# Reading the interface between a minibinder and a DUF4145 protein

The surface covered by the binder had a helical face, rich in aromatic and aliphatic side chains, and an exposed strand edge flanked by loops. It belonged to a DUF4145 domain-containing protein from Achromobacter. The 93-residue minibinder laid its third helix against the face and paired its fourth strand with the edge.

Target sequence: MDLDKLDLQYNVLVRAAETDDELGTVLRLHLLAEAFLEVTRDVLLPSDVKQFAPIPRNFSDKLGYAAVAGLPVPLVAVMHHINKMRNKLAHRDETGIDEGDLKQLGRLVNGLRAVVDSGSGWKPIEEGFLELPNKFPGERWAFGGGNLRADFVMCFGKFWFTAISWLSTVDLTTRPRDTA

Starting binder: MDYEEILKLFKEILKNNLPDKVNELYDAAKDFNDEKSTFFVSALLFMLAMDNPEYLSKIEVEFPPFKVRVDDDGYIVFTIYKDDGSMVRFFFR

The two are predicted to dock like this:
Amino acid sequence: MDLDKLDLQYNVLVRAAETDDELGTVLRLHLLAEAFLEVTRDVLLPSDVKQFAPIPRNFSDKLGYAAVAGLPVPLVAVMHHINKMRNKLAHRDETGIDEGDLKQLGRLVNGLRAVVDSGSGWKPIEEGFLELPNKFPGERWAFGGGNLRADFVMCFGKFWFTAISWLSTVDLTTRPRDTA
Amino acid sequence: MDYEEILKLFKEILKNNLPDKVNELYDAAKDFNDEKSTFFVSALLFMLAMDNPEYLSKIEVEFPPFKVRVDDDGYIVFTIYKDDGSMVRFFFR
Repeated sequence: MDLDKLDLQYNVLVRAAETDDELGTVLRLHLLAEAFLEVTRDVLLPSDVKQFAPIPRNFSDKLGYAAVAGLPVPLVAVMHHINKMRNKLAHRDETGIDEGDLKQLGRLVNGLRAVVDSGSGWKPIEEGFLELPNKFPGERWAFGGGNLRADFVMCFGKFWFTAISWLSTVDLTTRPRDTA
Repeated sequence: MDYEEILKLFKEILKNNLPDKVNELYDAAKDFNDEKSTFFVSALLFMLAMDNPEYLSKIEVEFPPFKVRVDDDGYIVFTIYKDDGSMVRFFFR
């Protein structure tokens, strides 16, 4: 598994979390989601098939490709919604995260329990906290506490670790290409 | 232990609910000398903790740039460091 695209993304995650504007945070984290989709293509597609598959140009095509290749629907749904939130912010005169969009993102992130086996230990994102000890020492943001940027970072963090965890469990020896 | 063996152990722990074997996973992962393997093991440990916090209740996992532990309130505390030492800390449960 070639993970070189992911090795530097933890710096982007921290930088995005520390970014003090909502648009900047959403744009940076959207790039991480796109990088995950590119890695997912490299993992799930057999190398002999890849030579005949066009490289998708945009997020929506990358997402659709990943979904067909076997990315679980709960993860697809979260990324689809993140893409919609990013597009809305990029094309609007308004500069803020829509609270309704964030509530929907929270619901979709709570649906990621279906990606984890029947362990049932999952609690809703609404019980989460965020700390940024370097940029904002002594501060803690509870989910739903009025900071929509912090709420988005928490949703993204839970999504991103779940997505990477799922990818880590993909058995490379039983991929469709390797077993054909 | 290579990555495929670590993944087998992870699946065995999860399928059979074997919290006592998580130390084997952590000890085997310490032998990796690259960030990619460390990152994936940290993600597997996150998934174990999210499934059942008792998997990590007796250990603190640190694979720079990642740190994972379960606090006394049952929160999974996941820390990610940037290259300059600055960090984000997530609390999930």

All structures and effects on binding described here were computed, not measured. Each design was made from, and compared with, the best binder so far, called the template.

## 1. L14R and Y75L

Binder Leu14, in helix 1, had no stable target contact. Binder Tyr75, in strand 3, touched target Phe129 and hydrogen-bonded to the backbone of target Glu127.

Predicted affinity was essentially unchanged, and the template stayed. Leu75 kept only the Phe129 contact, while Arg14 bonded to the backbone of target Val116. The lost and gained bonds may have offset each other.

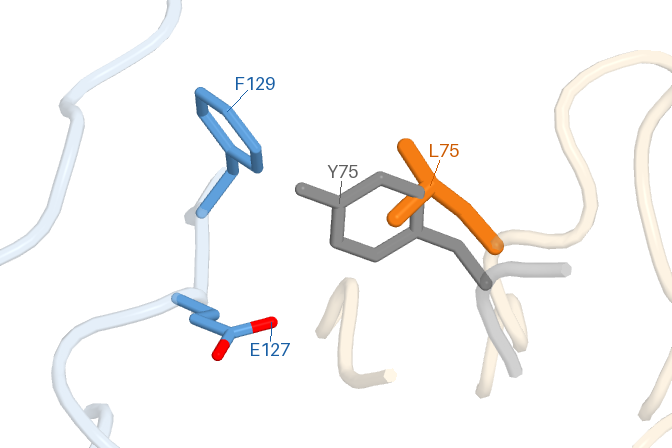
Y75L beside target Glu127 and Phe129, with the old side chain gray, the new one orange and target residues blue. Only one of the repeated predictions is pictured each time, with dashes for its possible hydrogen bonds; some don't hold up in repeat predictions, and the text doesn't count them.

## 2. F10L

Binder Phe10, in helix 1, rested against target Thr169.

Predicted affinity held about level, and the change was not kept. Leucine made no lasting target contact, but several contacts of binder helix 3 shifted, perhaps compensating.

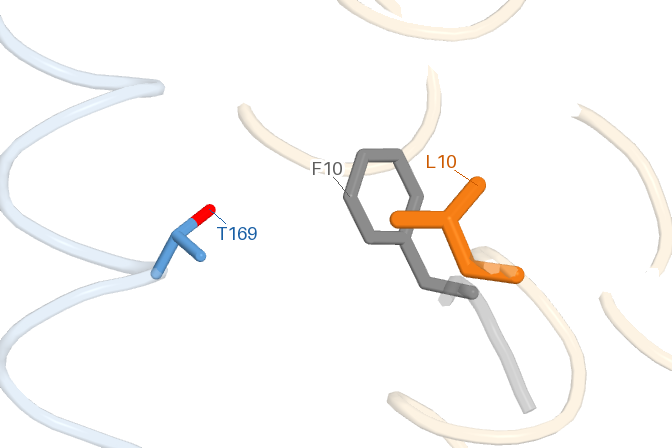
F10L beside target Thr169.

## 3. M50L and F91L

Binder Met50, in helix 3, touched target Trp122. In strand 4, binder Phe91 paired its backbone with target Phe129 and lay against that residue, Glu131 and Arg140.

There was no clear predicted gain or loss, so the template remained. Leu50 added target Lys158, while Leu91 lost Arg140 but kept the strand pairing, which evidently needed no ring here.

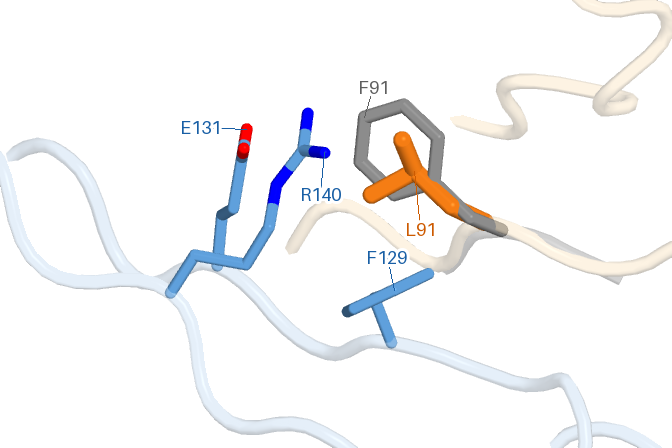
F91L with target Phe129, Glu131 and Arg140.

## 4. P65K and F91Y

Binder Pro65, in a loop, touched target Tyr10, while Phe91 lay across target Phe129, Glu131 and Arg140.

Predicted affinity rose, and both changes entered the template. Lys65 still touched Tyr10, and Tyr91 added hydrogen bonds to Glu131 and Arg140. A hydroxyl plausibly suited those charged neighbors, although neither change was tested alone.

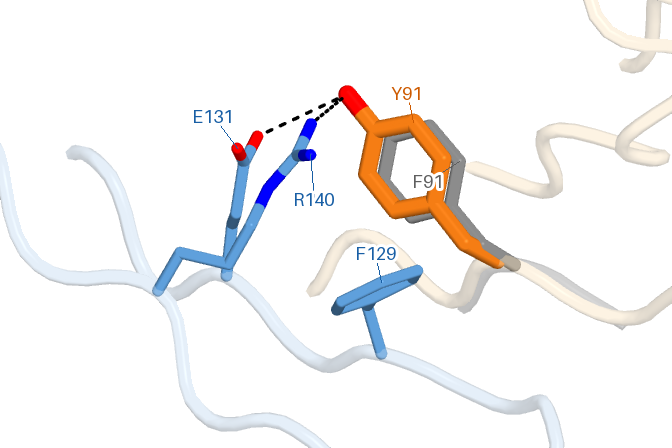
F91Y with target Phe129, Glu131 and Arg140.

## 5. L44R and M87L

Binder Leu44, in helix 3, contacted target Ser168. Binder Met87, in strand 4, touched target Pro133 and bonded through its backbone to target Asn134.

Predicted affinity fell, and the pair was dropped. Both new residues kept those contacts, but binder Ala43 lost its backbone bond to target Ser165. Arginine may have disturbed the helix's fit, though either change could have been responsible.

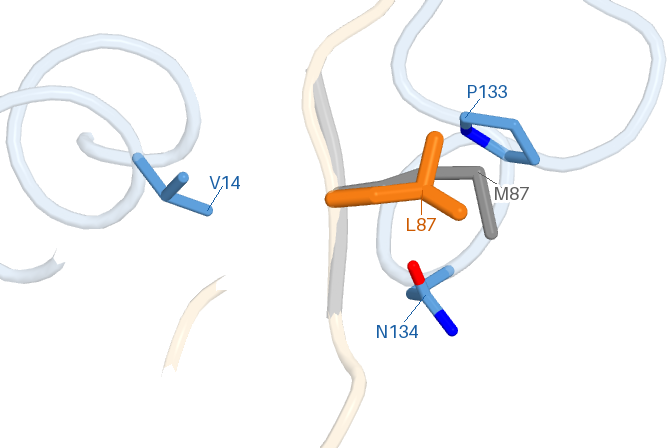
M87L near target Val14, Pro133 and Asn134.

## 6. F10D

Aspartate replaced binder Phe10, whose ring lay against target Thr169.

The result was a predicted loss, so phenylalanine stayed. Asp10 had no stable partner on the target. A short, charged side chain was probably a poor fit for space that had held a nonpolar ring.

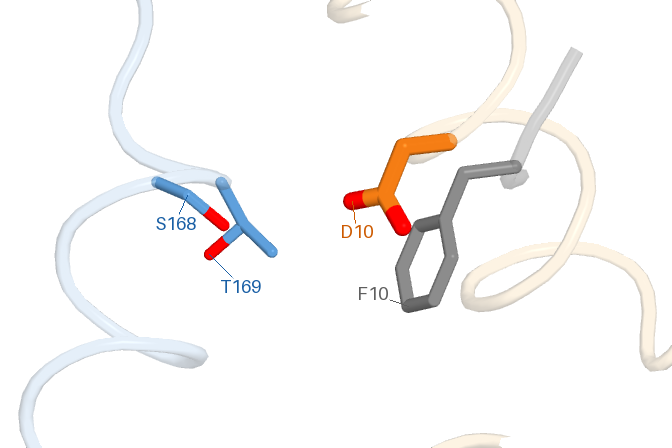
F10D near target Ser168 and Thr169.

## 7. M87Q

Binder Met87 leaned on target Pro133, with only its backbone hydrogen-bonding to target Asn134.

Predicted affinity increased, and this design became the template. Gln87 preserved both contacts and added a side-chain hydrogen bond to Asn134. Glutamine offered methionine's reach with a polar tip, which likely explained the benefit. Elsewhere, binder Glu35 gained a hydrogen bond to target Tyr10.

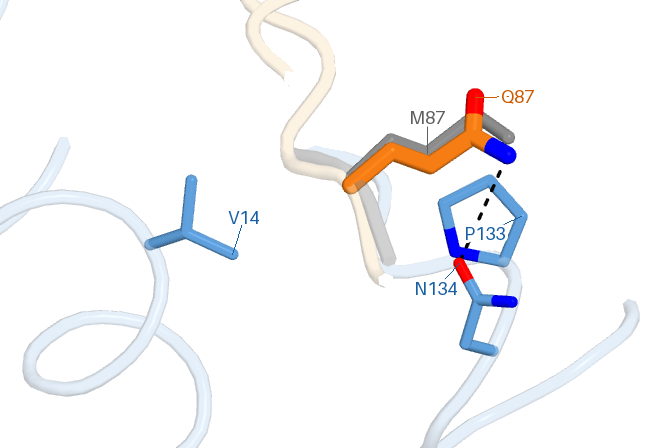
M87Q near target Val14, Pro133 and Asn134.

## 8. F40N and D51Q

Both positions lay in binder helix 3. Phe40 nestled among target Met1, Leu3, Leu6, Ile164 and Ser168, and Asp51 hydrogen-bonded to target Ser118.

Predicted affinity was lower, and neither change was kept. Asn40 only grazed its patch. Gln51 touched Ser118 without the bond, though its backbone bonded to that of target Gly121. Lost hydrophobic packing was a plausible cost, but its share was not isolated.

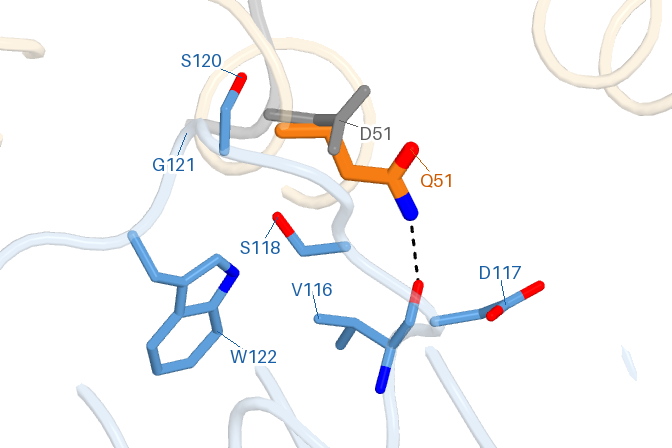
D51Q beside target Val116, Ser118, Gly121 and Trp122.

## 9. F10L

Leucine again replaced binder Phe10, still next to target Thr169, now in a template carrying P65K, M87Q and F91Y.

Predicted affinity fell sharply, and the template stood. Leu10 again lacked a stable contact. In addition, binder Glu35 lost its bond to target Tyr10, and binder Lys36 left target Asp4 and Asp7. Since the same change was neutral in design 2, losing Thr169 could not alone explain the drop; the surrounding sequence may have mattered.

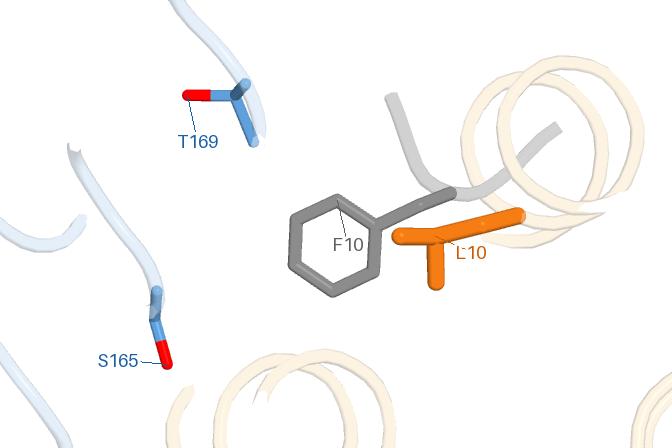
F10L near target Ser165 and Thr169.

## 10. F46I and K82W

Binder Phe46, in helix 3, met target Phe161. Binder Lys82, in strand 3, ran along target Asn11, Val14 and Arg15.

The pair brought a predicted loss and was discarded. Ile46 still reached Phe161, while Trp82 hydrogen-bonded to Asn11 but gave up Val14 and Arg15. A rigid ring may have followed this helix less well than lysine, although isoleucine could also have contributed.

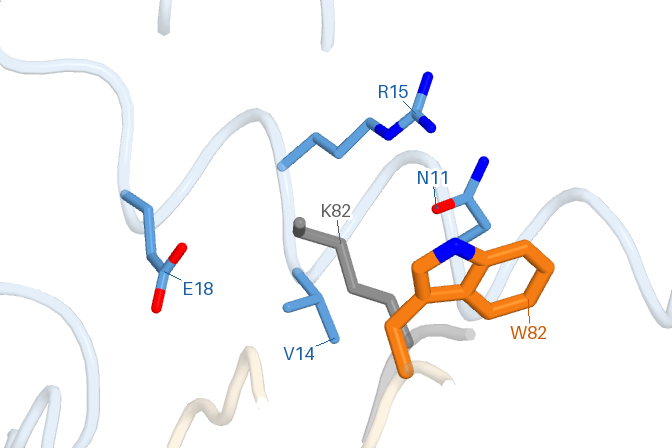
K82W with target Asn11, Val14, Arg15 and Glu18.

## 11. F46Y

This change added a hydroxyl to binder Phe46, which sat against target Phe161.

Predicted affinity decreased, leaving the template as it was. Tyr46 touched both Phe161 and target Thr162, but binder Met47 lost target Trp122, and binder Gln87 lost its side-chain bond to target Asn134. The hydroxyl may have unsettled a snug, nonpolar site.

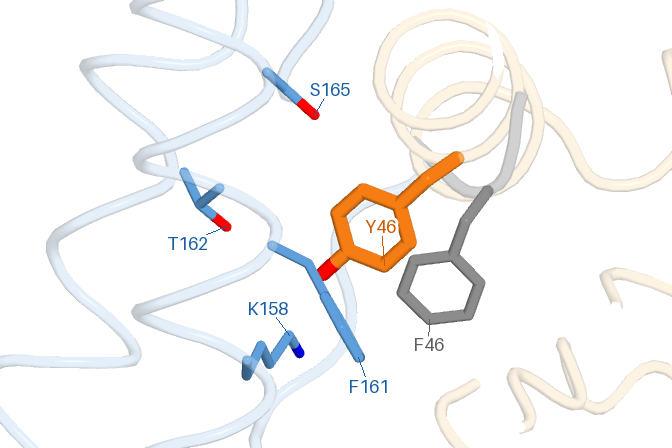
F46Y among target Lys158, Phe161, Thr162 and Ser165.

## 12. D51Q

Binder Asp51, the hydrogen-bond partner of target Ser118, was now changed alone.

Predicted affinity was lower, so aspartate was retained. Gln51 rested on target Val116 and Ser118 without that bond, suggesting that the shorter carboxylate suited this loop better. The loss in design 8 therefore could not be assigned simply to F40N.

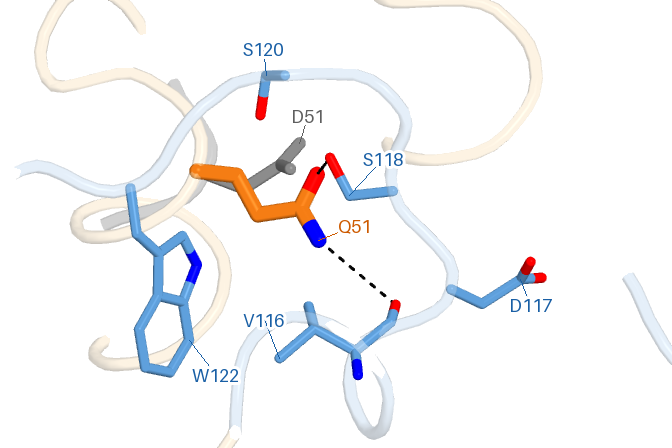
D51Q beside target Val116, Ser118 and Trp122.

## 13. I80F

Binder Ile80, in strand 3, fitted between target Tyr10, Val14 and Phe161.

With phenylalanine, predicted affinity fell, and the change was set aside. The ring exchanged Val14 for target Leu13, and binder Glu35 and Phe66 each lost an interaction with Tyr10. The extra bulk probably crowded this cluster.

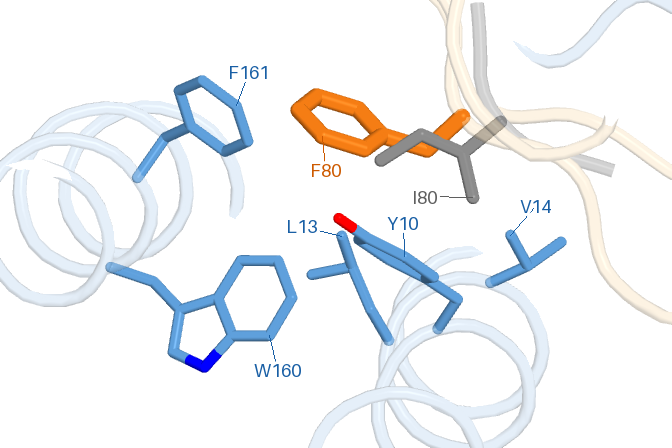
I80F among target Tyr10, Leu13, Val14, Trp160 and Phe161.

## 14. F78Y and I80F

In binder strand 3, Phe78 touched target Phe161, and Ile80 touched target Tyr10, Val14 and Phe161.

A large predicted loss followed, and the template was kept. Tyr78 stayed on Phe161, but Phe80 reached only Tyr10 and Val14. The drop exceeded that for I80F alone, suggesting a further cost for a hydroxyl in this nonpolar cluster, at least alongside Phe80.

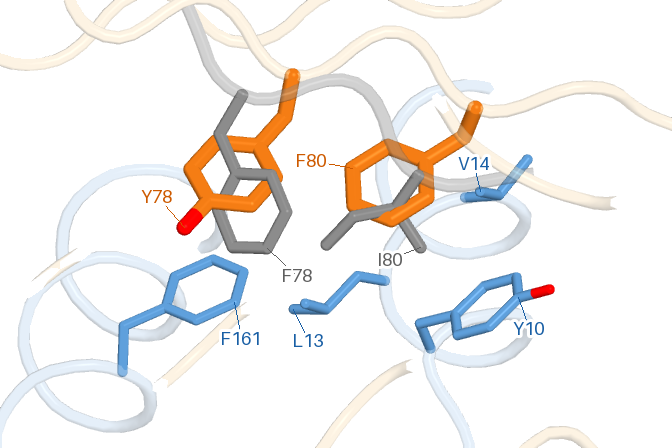
F78Y and I80F with target Tyr10, Leu13, Val14 and Phe161.

## 15. E35N and Y91E

Binder Glu35, in helix 3, bonded to target Tyr10 but sat near the like charge of target Asp7. Binder Tyr91 covered target Phe129, Glu131 and Arg140, hydrogen-bonding to Glu131.

Predicted affinity decreased, and neither change was carried forward. Asn35 lost Tyr10 and only brushed Asp7. Glu91 kept the strand pairing and formed a salt bridge with Arg140, but placed negative charge beside Glu131. Repulsion and lost contacts together may have outweighed the bridge.

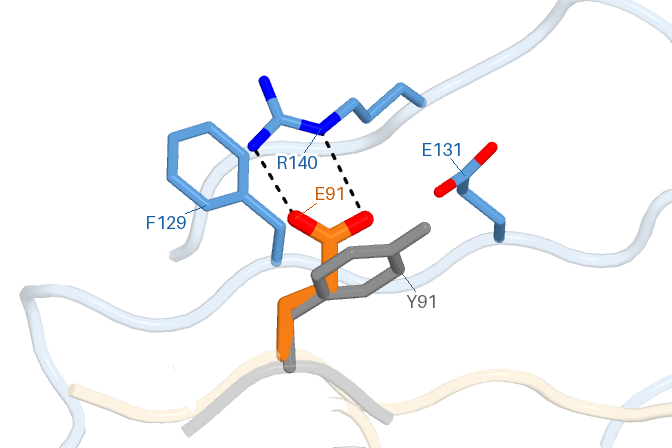
Y91E with target Phe129, Glu131 and Arg140.

## 16. F66L

Binder Phe66, in strand 2, lay against the ring of target Tyr10.

Predicted affinity was lower with leucine, which was not adopted. Leu66 scarcely reached Tyr10, and binder Glu35 lost its bond to the same residue. The larger aromatic side chain probably helped hold this region together.

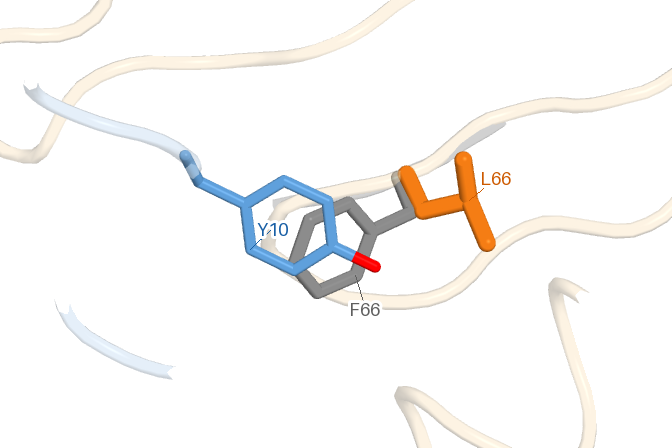
F66L beside target Tyr10.

## What this target wanted from a binder

Design 7 was the best overall. It carried P65K, M87Q and F91Y, its interface was modelled with confidence, and its predicted affinity was higher than the starting binder's.

Final binder: MDYEEILKLFKEILKNNLPDKVNELYDAAKDFNDEKSTFFVSALLFMLAMDNPEYLSKIEVEFPKFKVRVDDDGYIVFTIYKDDGSQVRFYFR

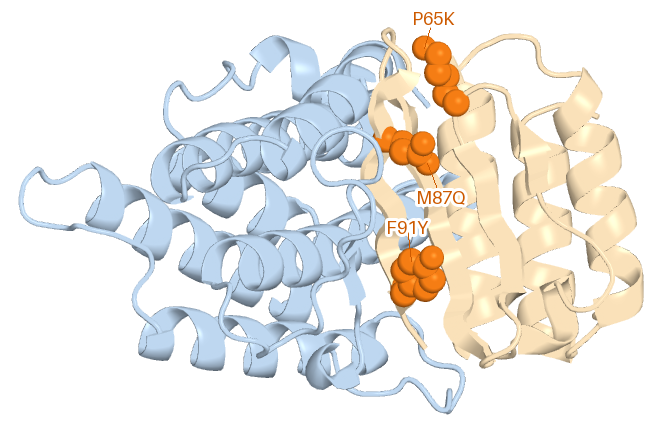
The final complex, with the target pale blue, the binder pale orange and the side chains changed from the start as orange spheres.

Along the strand edge, the predictions favored backbone pairing through binder positions 89 and 91, supported by neutral hydrogen-bonding side chains. Gln87 facing target Asn134 was the clearest case; Tyr91 brought a predicted gain together with Lys65.

On the helical face, they favored closely fitted nonpolar binder residues: Phe46, Phe78 and Ile80 around target Phe161, and Phe66 against target Tyr10. Binder Phe40, Phe90 and Phe92 also packed broadly, though the first was changed only in a pair and the others never. At the margins, the predictions favored keeping binder Phe10 by target Thr169 and binder Asp51 by target Ser118.

They disfavored hydroxyls or extra bulk around target Phe161, a smaller side chain at binder position 66 and, on paired evidence only, a negative charge beside target Glu131.